# A nanobody against a RelE/ParE family toxin

Our target was a type II toxin-antitoxin system RelE/ParE family toxin from Lachnospiraceae.

Target sequence: MMELKYTPKAKEDLQNVKYSILDTCGSEETAAKVLREITKTVRNLAVFPYMGIELVKTTGVLTDYRSLFCRHNYIFCRIEGNCILIIRILNEKQDYMRVLFGIKETEE

Starting nanobody, numbered sequentially along the chain: QLQLVESGGGLVQAGGSMRLSCAASGSSSNYHSGWHRQAPGKQRELVAAIWGYGTYYDDSVKGRFTISRDNTKNTVYLQMNSLKVEDTAVYYCARRDWYDFKNYYWGQGTQVTVSS

Predicted structure:
């Protein structure tokens, strides 16, 4: 079974998911449910580490990241030996190419 | 400061083989490494990549090209077999930081020309 770790930024991302749900609908119950579904999806990577979509294949960008989708959020991860590292958790409306890779969409 | 120096390009007949090398100078080995190519009038495209626990190949080169590395020499190789005229391009080695991905380092490029 592979070890599973969150980066500091991914931990902050989880808190931001919580705060965004609270701001949008004001429901602690809804926020907790969404967070539980996200963390359950993340735990499945310890059993099925290769289940995500390879970002290099969808973007053509030099990256070993994989992505999963859960409750309107992308979960980005990387496999490092016997460890699965959770890199970021970003809402589907965020520009993940800019956030992850610093790639501008204008004039390039 | 990371600097990349490609070598090994040139002229080769279709069906032939060629090996490109990319030596890096600088301090860190924590990079993703890859080879891109750009044919005249086309966009630069990623053709092969190597990371700590895997490789990637574009479908157009899979089975013909092999990326490898020698960490003791801080050098990445692209072995190109069964070359086609369509493989003619300037080949650029690239390295990208593992963690923040904002730093993308390029070599100067080396011309590969495949004649029929």
């Amino acid at each position: 079974m592979m070890e599973l770790k969150y980066t500091p930024k991914a931990k902050e991302d989880l808190q931001n998911v919580k705060y965004s749900i609270l701001d949008t609908c004001g429901s602690e119950e809804t926020a907790a449910k969404v967070l539980r579904e996200i963390t359950k999806t993340v735990r499945n990577l310890a059993v099925f580490p290769y289940m995500g979509i390879e970002l290099v294949k969808t973007t053509g960008v030099l990256t070993d990241y994989r992505s999963l989708f859960c409750r309107h959020n992308y979960i980005f991860c990387r496999i490092e030996g016997n460890c699965i590292l959770i890199i970021r958790i970003l809402n589907e409306k965020q520009d993940y190419m800019r956030v992850l890779f610093g790639i501008k969409e204008t004039e390039e | 400061q990371l600097q990349l120096v490609e070598s090994g390009g040139g002229l080769v007949q279709a069906g032939g083989s060629m090996r490109l090398s990319c030596a890096a100078s600088g301090s860190s080995s924590n990079y993703h490494s890859g080879w891109h190519r750009q044919a005249p009038g086309k966009q630069r495209e990623l053709v092969a990549a190597i990371w700590g626990y895997g490789t990637y190949y574009d479908d157009s080169v899979k089975g013909r090209f092999t990326i490898s590395r020698d960490n003791t020499k801080n050098t990445v190789y692209l072995q190109m077999n069964s070359l086609k005229v369509e493989d003619t391009a300037v080949y650029y080695c690239a390295r990208r930081d593992w963690y923040d991905f904002k730093n993308y380092y390029w070599g100067q490029g080396t011309q590969v020309t495949v004649s029929s």

Every structure and outcome here was predicted by computation, and none was measured in an experiment.

## CDR2 and the base of CDR3

The first trial was W51Q, in CDR2. So here was the deal with this variant: it was predicted to bind far worse. The binder's Trp51 had rested against target Val56, Leu62, Thr63 and Asp64, and with glutamine there the nanobody could not be placed reliably. A polar amide was probably a poor cover for the greasy side chains of Val56 and Leu62. The starting design remained the incumbent, our best so far.

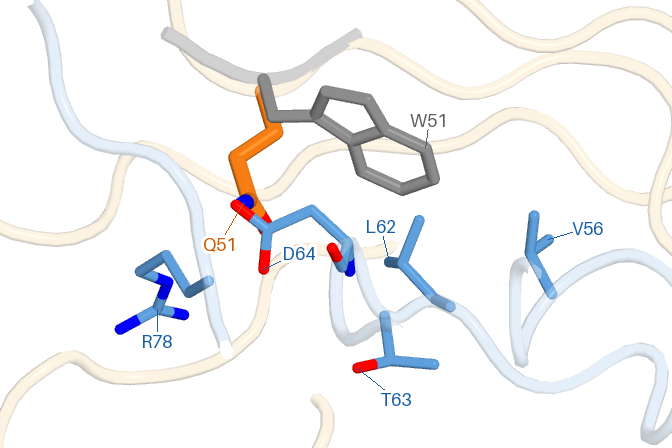
W51Q laid onto the earlier pose, with the old side chain gray, the new one orange, and target Val56, Leu62, Thr63 and Asp64 blue. The close-ups each come from a single predicted structure, whose polar contacts are dashed; only those that persist from model to model count as bonds in the text.

Next came Y56W, also in CDR2. If this substitution were made, the prediction went, binding would probably be little changed. The binder's Tyr56 had touched target Val56 and Lys57. Tryptophan kept only Val56, and elsewhere binder Arg96 stopped packing against target Phe101. The larger ring offered no evident advantage, so the tyrosine stayed.

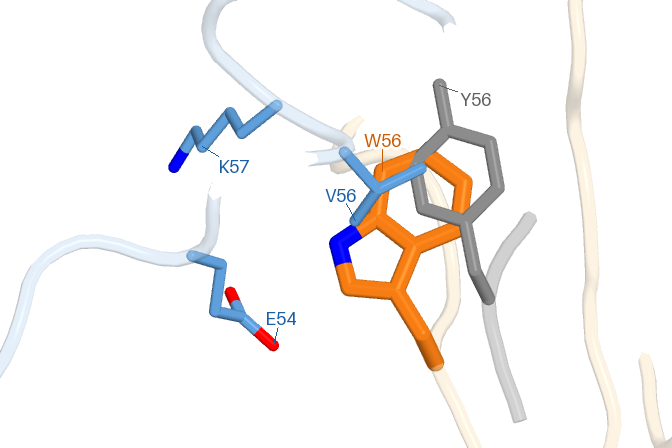
Y56W beside target Glu54, Val56 and Lys57.

With A94Y in place, at the base of CDR3, predicted binding fell steeply. The binder's Ala94 had only grazed target Leu62, and the tyrosine variant had no trustworthy pose. A light contact need not mean spare room, and a phenol ring may simply have been too large for the space. The incumbent stood.

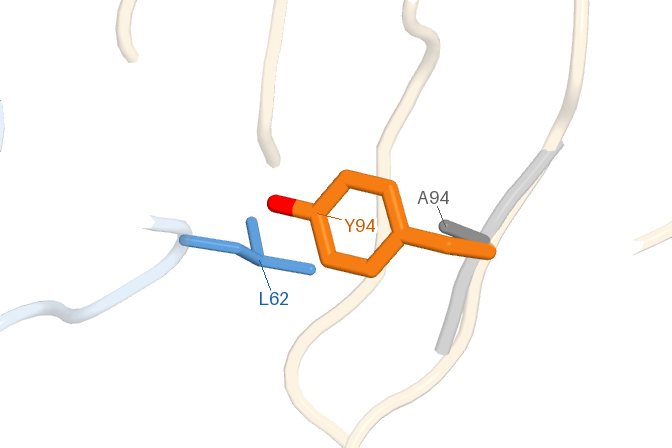
A94Y laid onto the earlier pose, near target Leu62.

Introducing Y53S into CDR2 kept the predicted affinity about where it was. The binder's Tyr53 had lain against target Glu80 and Gly81, whereas serine made no lasting contact. That ring apparently contributed little, a reminder that touching the target and holding it are different things. With nothing gained, the serine was not carried forward.

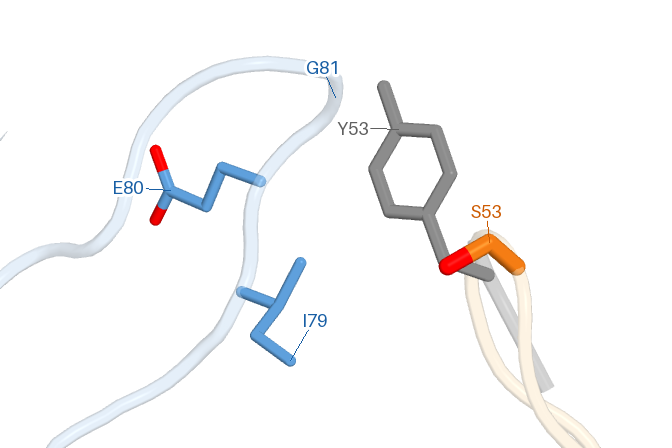
Y53S near target Ile79, Glu80 and Gly81.

## Along CDR3

According to the structural model, R96G decreased binding to the target. The binder's Arg96 had stretched along target Leu62 and Phe101 and hydrogen-bonded to the Phe101 backbone. With glycine, no dependable pose emerged. The cost could have come from losing that long side chain, from loosening the loop, or from both. Arginine stayed.

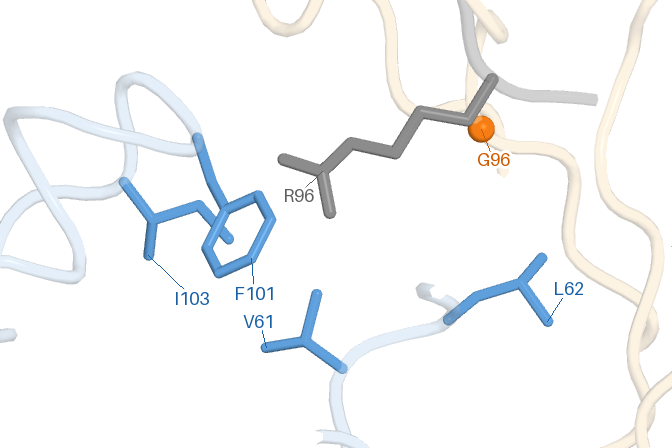
R96G with target Val61, Leu62, Phe101 and Ile103.

Put simply, Y99D left the binder predicted to stick much as before. Its Tyr99 had only brushed target Tyr65, and aspartate brushed Tyr65 and Arg78. An acid near an arginine can form a salt bridge, but this approach was glancing and seemingly too slight to matter. The incumbent was unchanged.

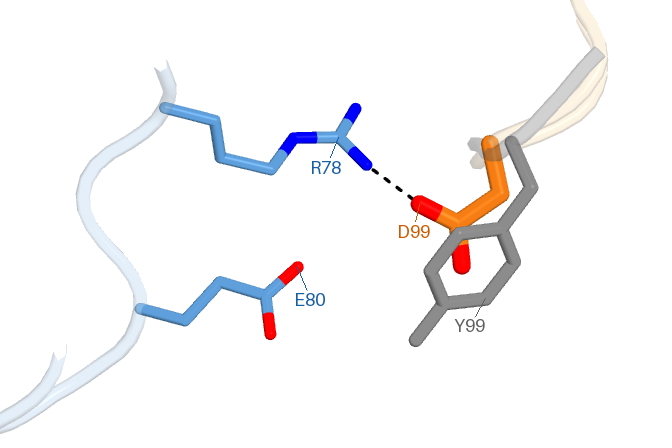
Y99D near target Arg78 and Glu80.

## CDR2 opposite target Val56 and Leu62

Here was the deal with the W51L variant: it was predicted to bind better. Leucine kept the tryptophan's contacts with target Val56, Leu62 and Thr63 but gave up Asp64. Elsewhere, binder Tyr53 left target Glu80 and Gly81, and binder Trp98 stopped leaning on target Arg78.

Notice that the design improved while shedding contacts. Set beside the glutamine result, this suggested that the site suited a hydrophobic side chain, and that a compact one fitted more comfortably than a broad indole. The Leu51 design became the incumbent.

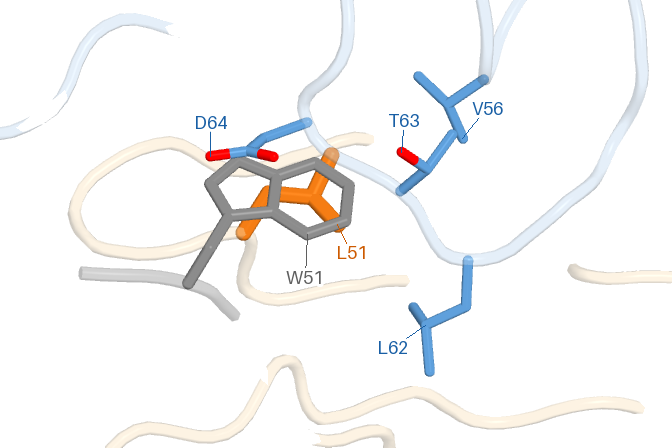
W51L among target Val56, Leu62, Thr63 and Asp64.

If L51K were made in that incumbent, the model indicated, binding would probably be severely compromised. Where leucine had nestled against target Val56, Leu62 and Thr63, lysine left the complex without a credible arrangement. Burying a charge against nonpolar surface is costly, which would fit the earlier result with polar glutamine. Leucine was retained.

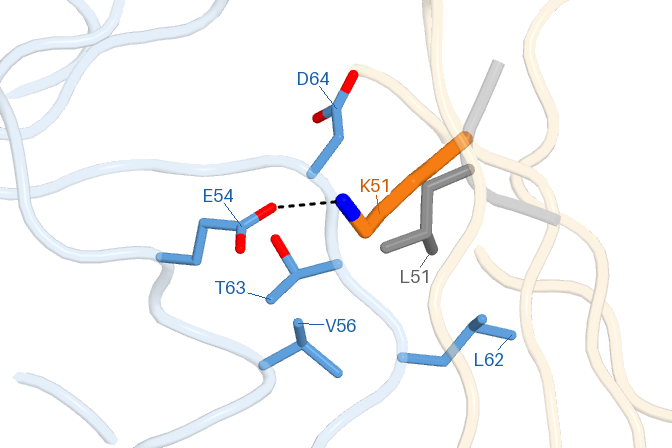
L51K with target Glu54, Val56, Leu62, Thr63 and Asp64.

## CDR3 opposite target Phe101

With K102P in place, modelled binding stayed level. The binder's Lys102 had no persistent partner on the target, while proline settled against target Phe101. A proline ring can sit well on an aromatic face, yet the added contact brought no clear benefit, and the incumbent kept its lysine.

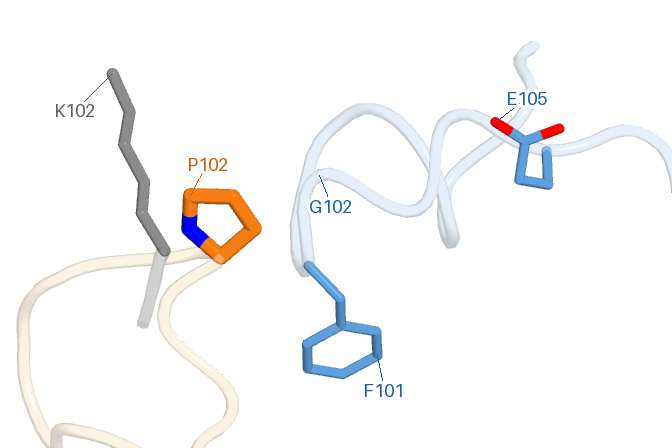
K102P near target Phe101, Gly102 and Glu105.

Introducing F101I into the binder roughly preserved its computed affinity. The binder's Phe101 had touched target Leu100 and the target's own Phe101. Isoleucine touched target Tyr65 and Phe101, and binder Trp98 lost its backbone hydrogen bond to target Arg78. One hydrophobic side chain seemed able to stand in for another, and the substitution was not kept.

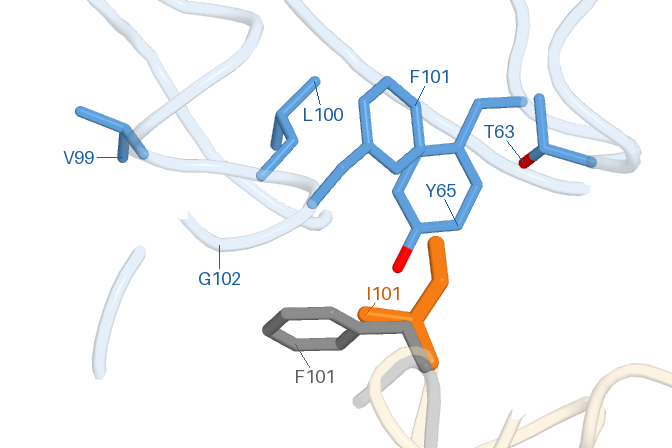
Binder F101I among target Tyr65, Leu100 and Phe101.

## Around target Leu62 and Asp64

According to the structural model, A49V in CDR2 sharply decreased binding. The binder's Ala49 had made only faint contact with target Leu62, and the valine variant could not be positioned with any certainty. Valine is only modestly larger, but it branches right next to the backbone. It may have crowded the interface or disturbed the nanobody's own packing. Alanine stayed.

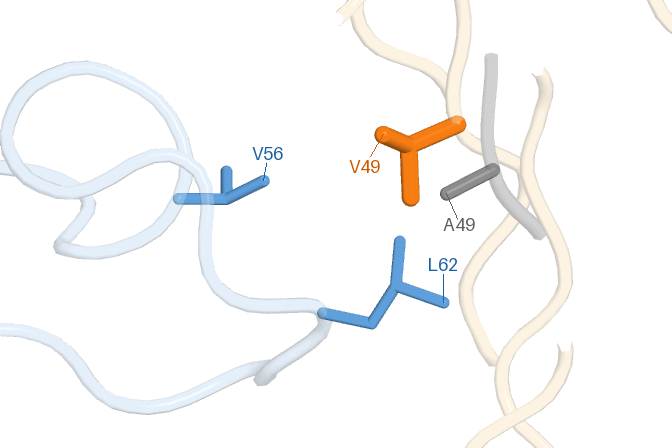
A49V near target Val56 and Leu62.

In plain terms, Y104L in CDR3 gave a binder expected to hold on about as tightly as before. Its Tyr104 had lain against target Leu62 and hydrogen-bonded to that residue's backbone. Leucine had no stable contact, although binder Phe101 gained one with target Thr63. Either the tyrosine's interactions were worth little or the adjustment made up for them. The incumbent held.

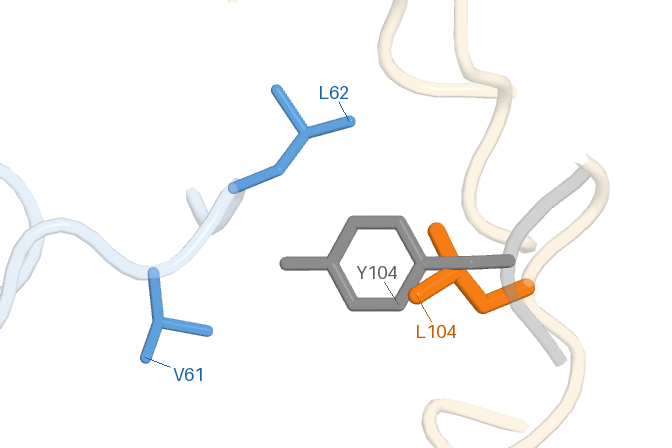
Y104L beside target Val61 and Leu62.

So here was the story with H32D, in CDR1: the variant was predicted to bind better. Like the histidine, aspartate sat against target Leu62 and Asp64, but it added a hydrogen bond to the Asp64 backbone. Binder Trp98 regained its packing against target Arg78 while losing its backbone hydrogen bond to it, and binder Tyr104 lost its bond to the target Leu62 backbone.

This put two negative charges close together, which would ordinarily be unfavorable. A carboxylate is a good acceptor for a backbone NH, however, and the new bond may have outweighed the repulsion. Asp32 joined Leu51 in the incumbent.

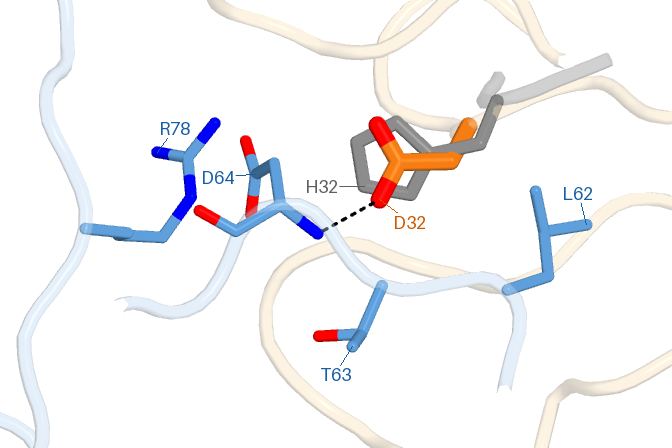
H32D with target Leu62, Thr63, Asp64 and Arg78.

## CDR3 across target Arg78, Leu62 and Phe101

Were W98Y made, predicted binding would be essentially untouched. The binder's Trp98 had leaned on target Arg78 and used its backbone to hydrogen-bond to target Tyr65. Tyrosine did both and also reached target Asp64. Either aromatic ring appeared adequate, and a backbone bond need not depend on the side chain. Tryptophan stayed.

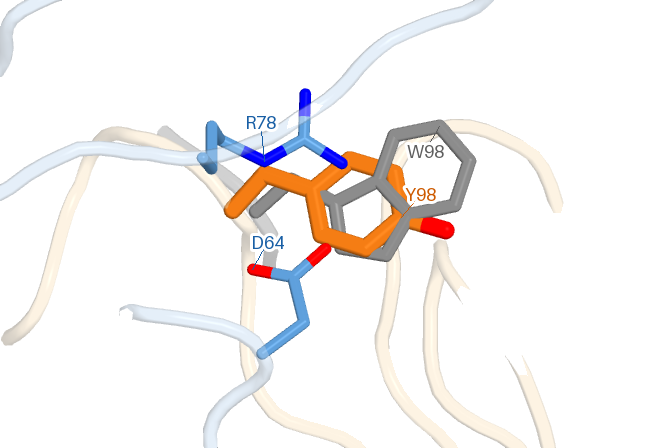
W98Y beside target Asp64 and Arg78.

With R96G in place, now alongside Leu51 and Asp32, computed binding fell. Arginine had covered target Leu62 and Phe101, whereas glycine scarcely reached Leu62. The binder's framework His36 also lost contact with Leu62, though its Leu51 gained target Thr63. Uncovering those hydrophobic target residues was a plausible cause, and the glycine was dropped.

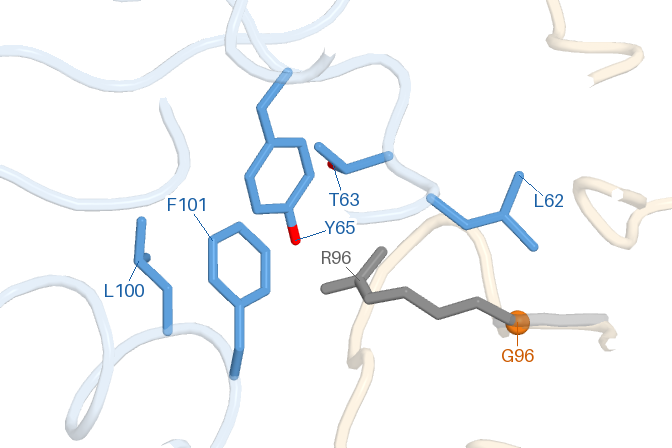
R96G with target Leu62, Thr63, Tyr65, Leu100 and Phe101.

Introducing F101P into the binder raised its predicted affinity. Phenylalanine had contacted target Leu100 and Phe101, while proline contacted target Tyr65 and Phe101. Beyond that, binder Lys102 came to rest on target Phe101 and Gly102, and the backbone of binder Gly52 gained a hydrogen bond to target Asp64.

Remember that isoleucine had made the same exchange of partners without benefit, albeit in an earlier incumbent. Proline's advantage may therefore have come from restricting the backbone and reshaping the loop. Pro101 was carried forward.

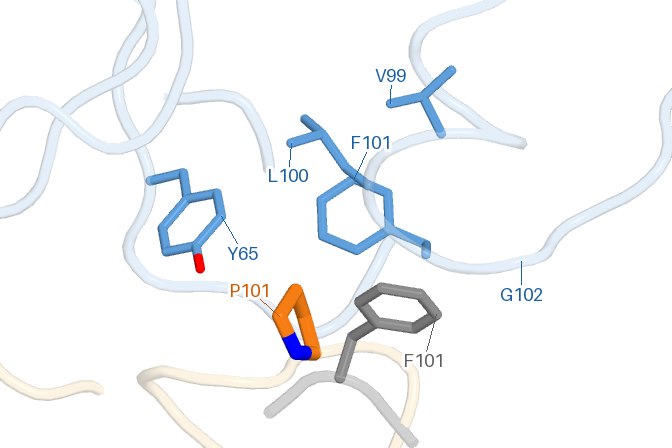
Binder F101P among target Tyr65, Leu100, Phe101 and Gly102.

According to the structural model, A94Y in this incumbent greatly decreased binding. Once more, alanine's slight touch on target Leu62 gave way to a complex with no reliable pose. The improvements elsewhere had apparently made no room for a bulky ring, and alanine remained.

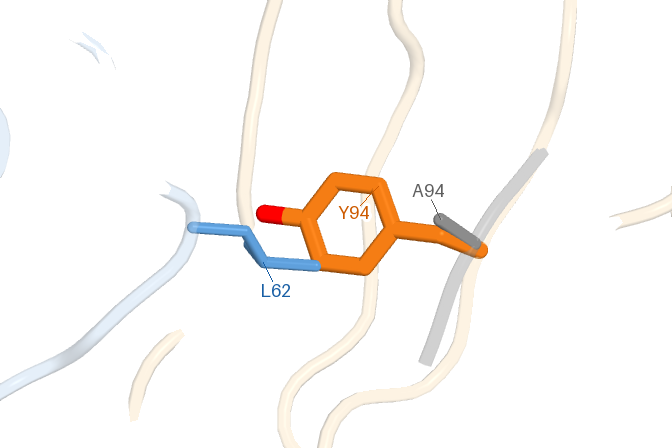
A94Y overlaid on the incumbent's pose, beside target Leu62.

Put simply, R96M made the binder stick less tightly in the prediction. Its Arg96 had lain along target Leu62 and Phe101, by now with a hydrogen bond to the Leu62 backbone. Methionine kept both neighbors and added target Val61, but lacked that bond. A long, greasy side chain seemed insufficient, which pointed to a role for arginine's charged, hydrogen-bonding tip. The incumbent stood.

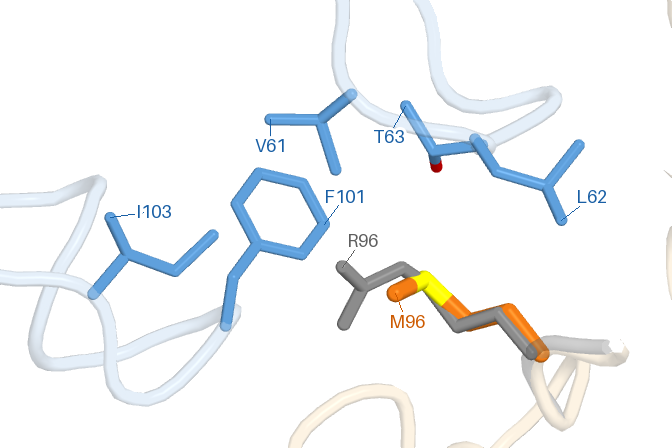
R96M with target Val61, Leu62 and Phe101.

## The whole interface

The best design overall carried H32D, W51L and F101P, and it was predicted to bind far better than the start, with a confidently modelled interface.

Final sequence: QLQLVESGGGLVQAGGSMRLSCAASGSSSNYDSGWHRQAPGKQRELVAAILGYGTYYDDSVKGRFTISRDNTKNTVYLQMNSLKVEDTAVYYCARRDWYDPKNYYWGQGTQVTVSS

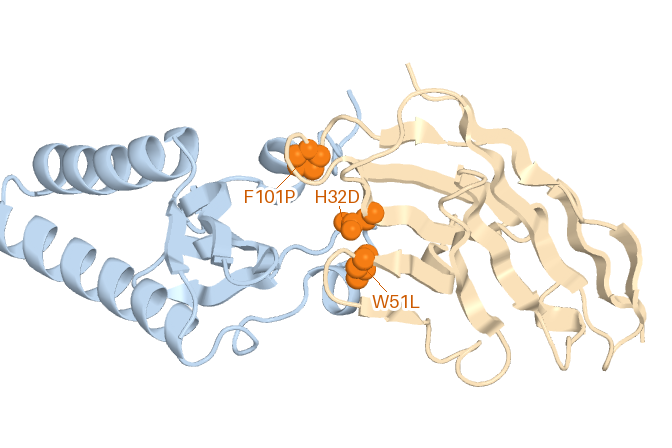
The whole final complex, with the target pale blue, the binder pale orange, and the side chains changed by H32D, W51L and F101P as orange spheres.

So what did this target want from a binder? The predictions favored a close fit around target Leu62, which in the final model was surrounded by binder Asp32, Arg96 and Tyr104 and by framework His36 and Leu46. On the binder, they favored a compact hydrophobic leucine at 51 facing target Val56, and an aspartate at 32 able to bond to the target Asp64 backbone. In CDR3 they favored arginine at 96, spanning target Leu62 and Phe101, and proline at 101, against target Tyr65 and Phe101.

Binder positions 53, 56, 98, 99, 102 and 104 all touched the target in the final model, yet each had tolerated the one substitution tried there. The things to avoid, by these predictions, were a polar or charged side chain at 51, glycine or methionine at 96, and added bulk at Ala49 or Ala94. Those alanines had hardly touched target Leu62, but the larger residues tried in their place were heavily penalized.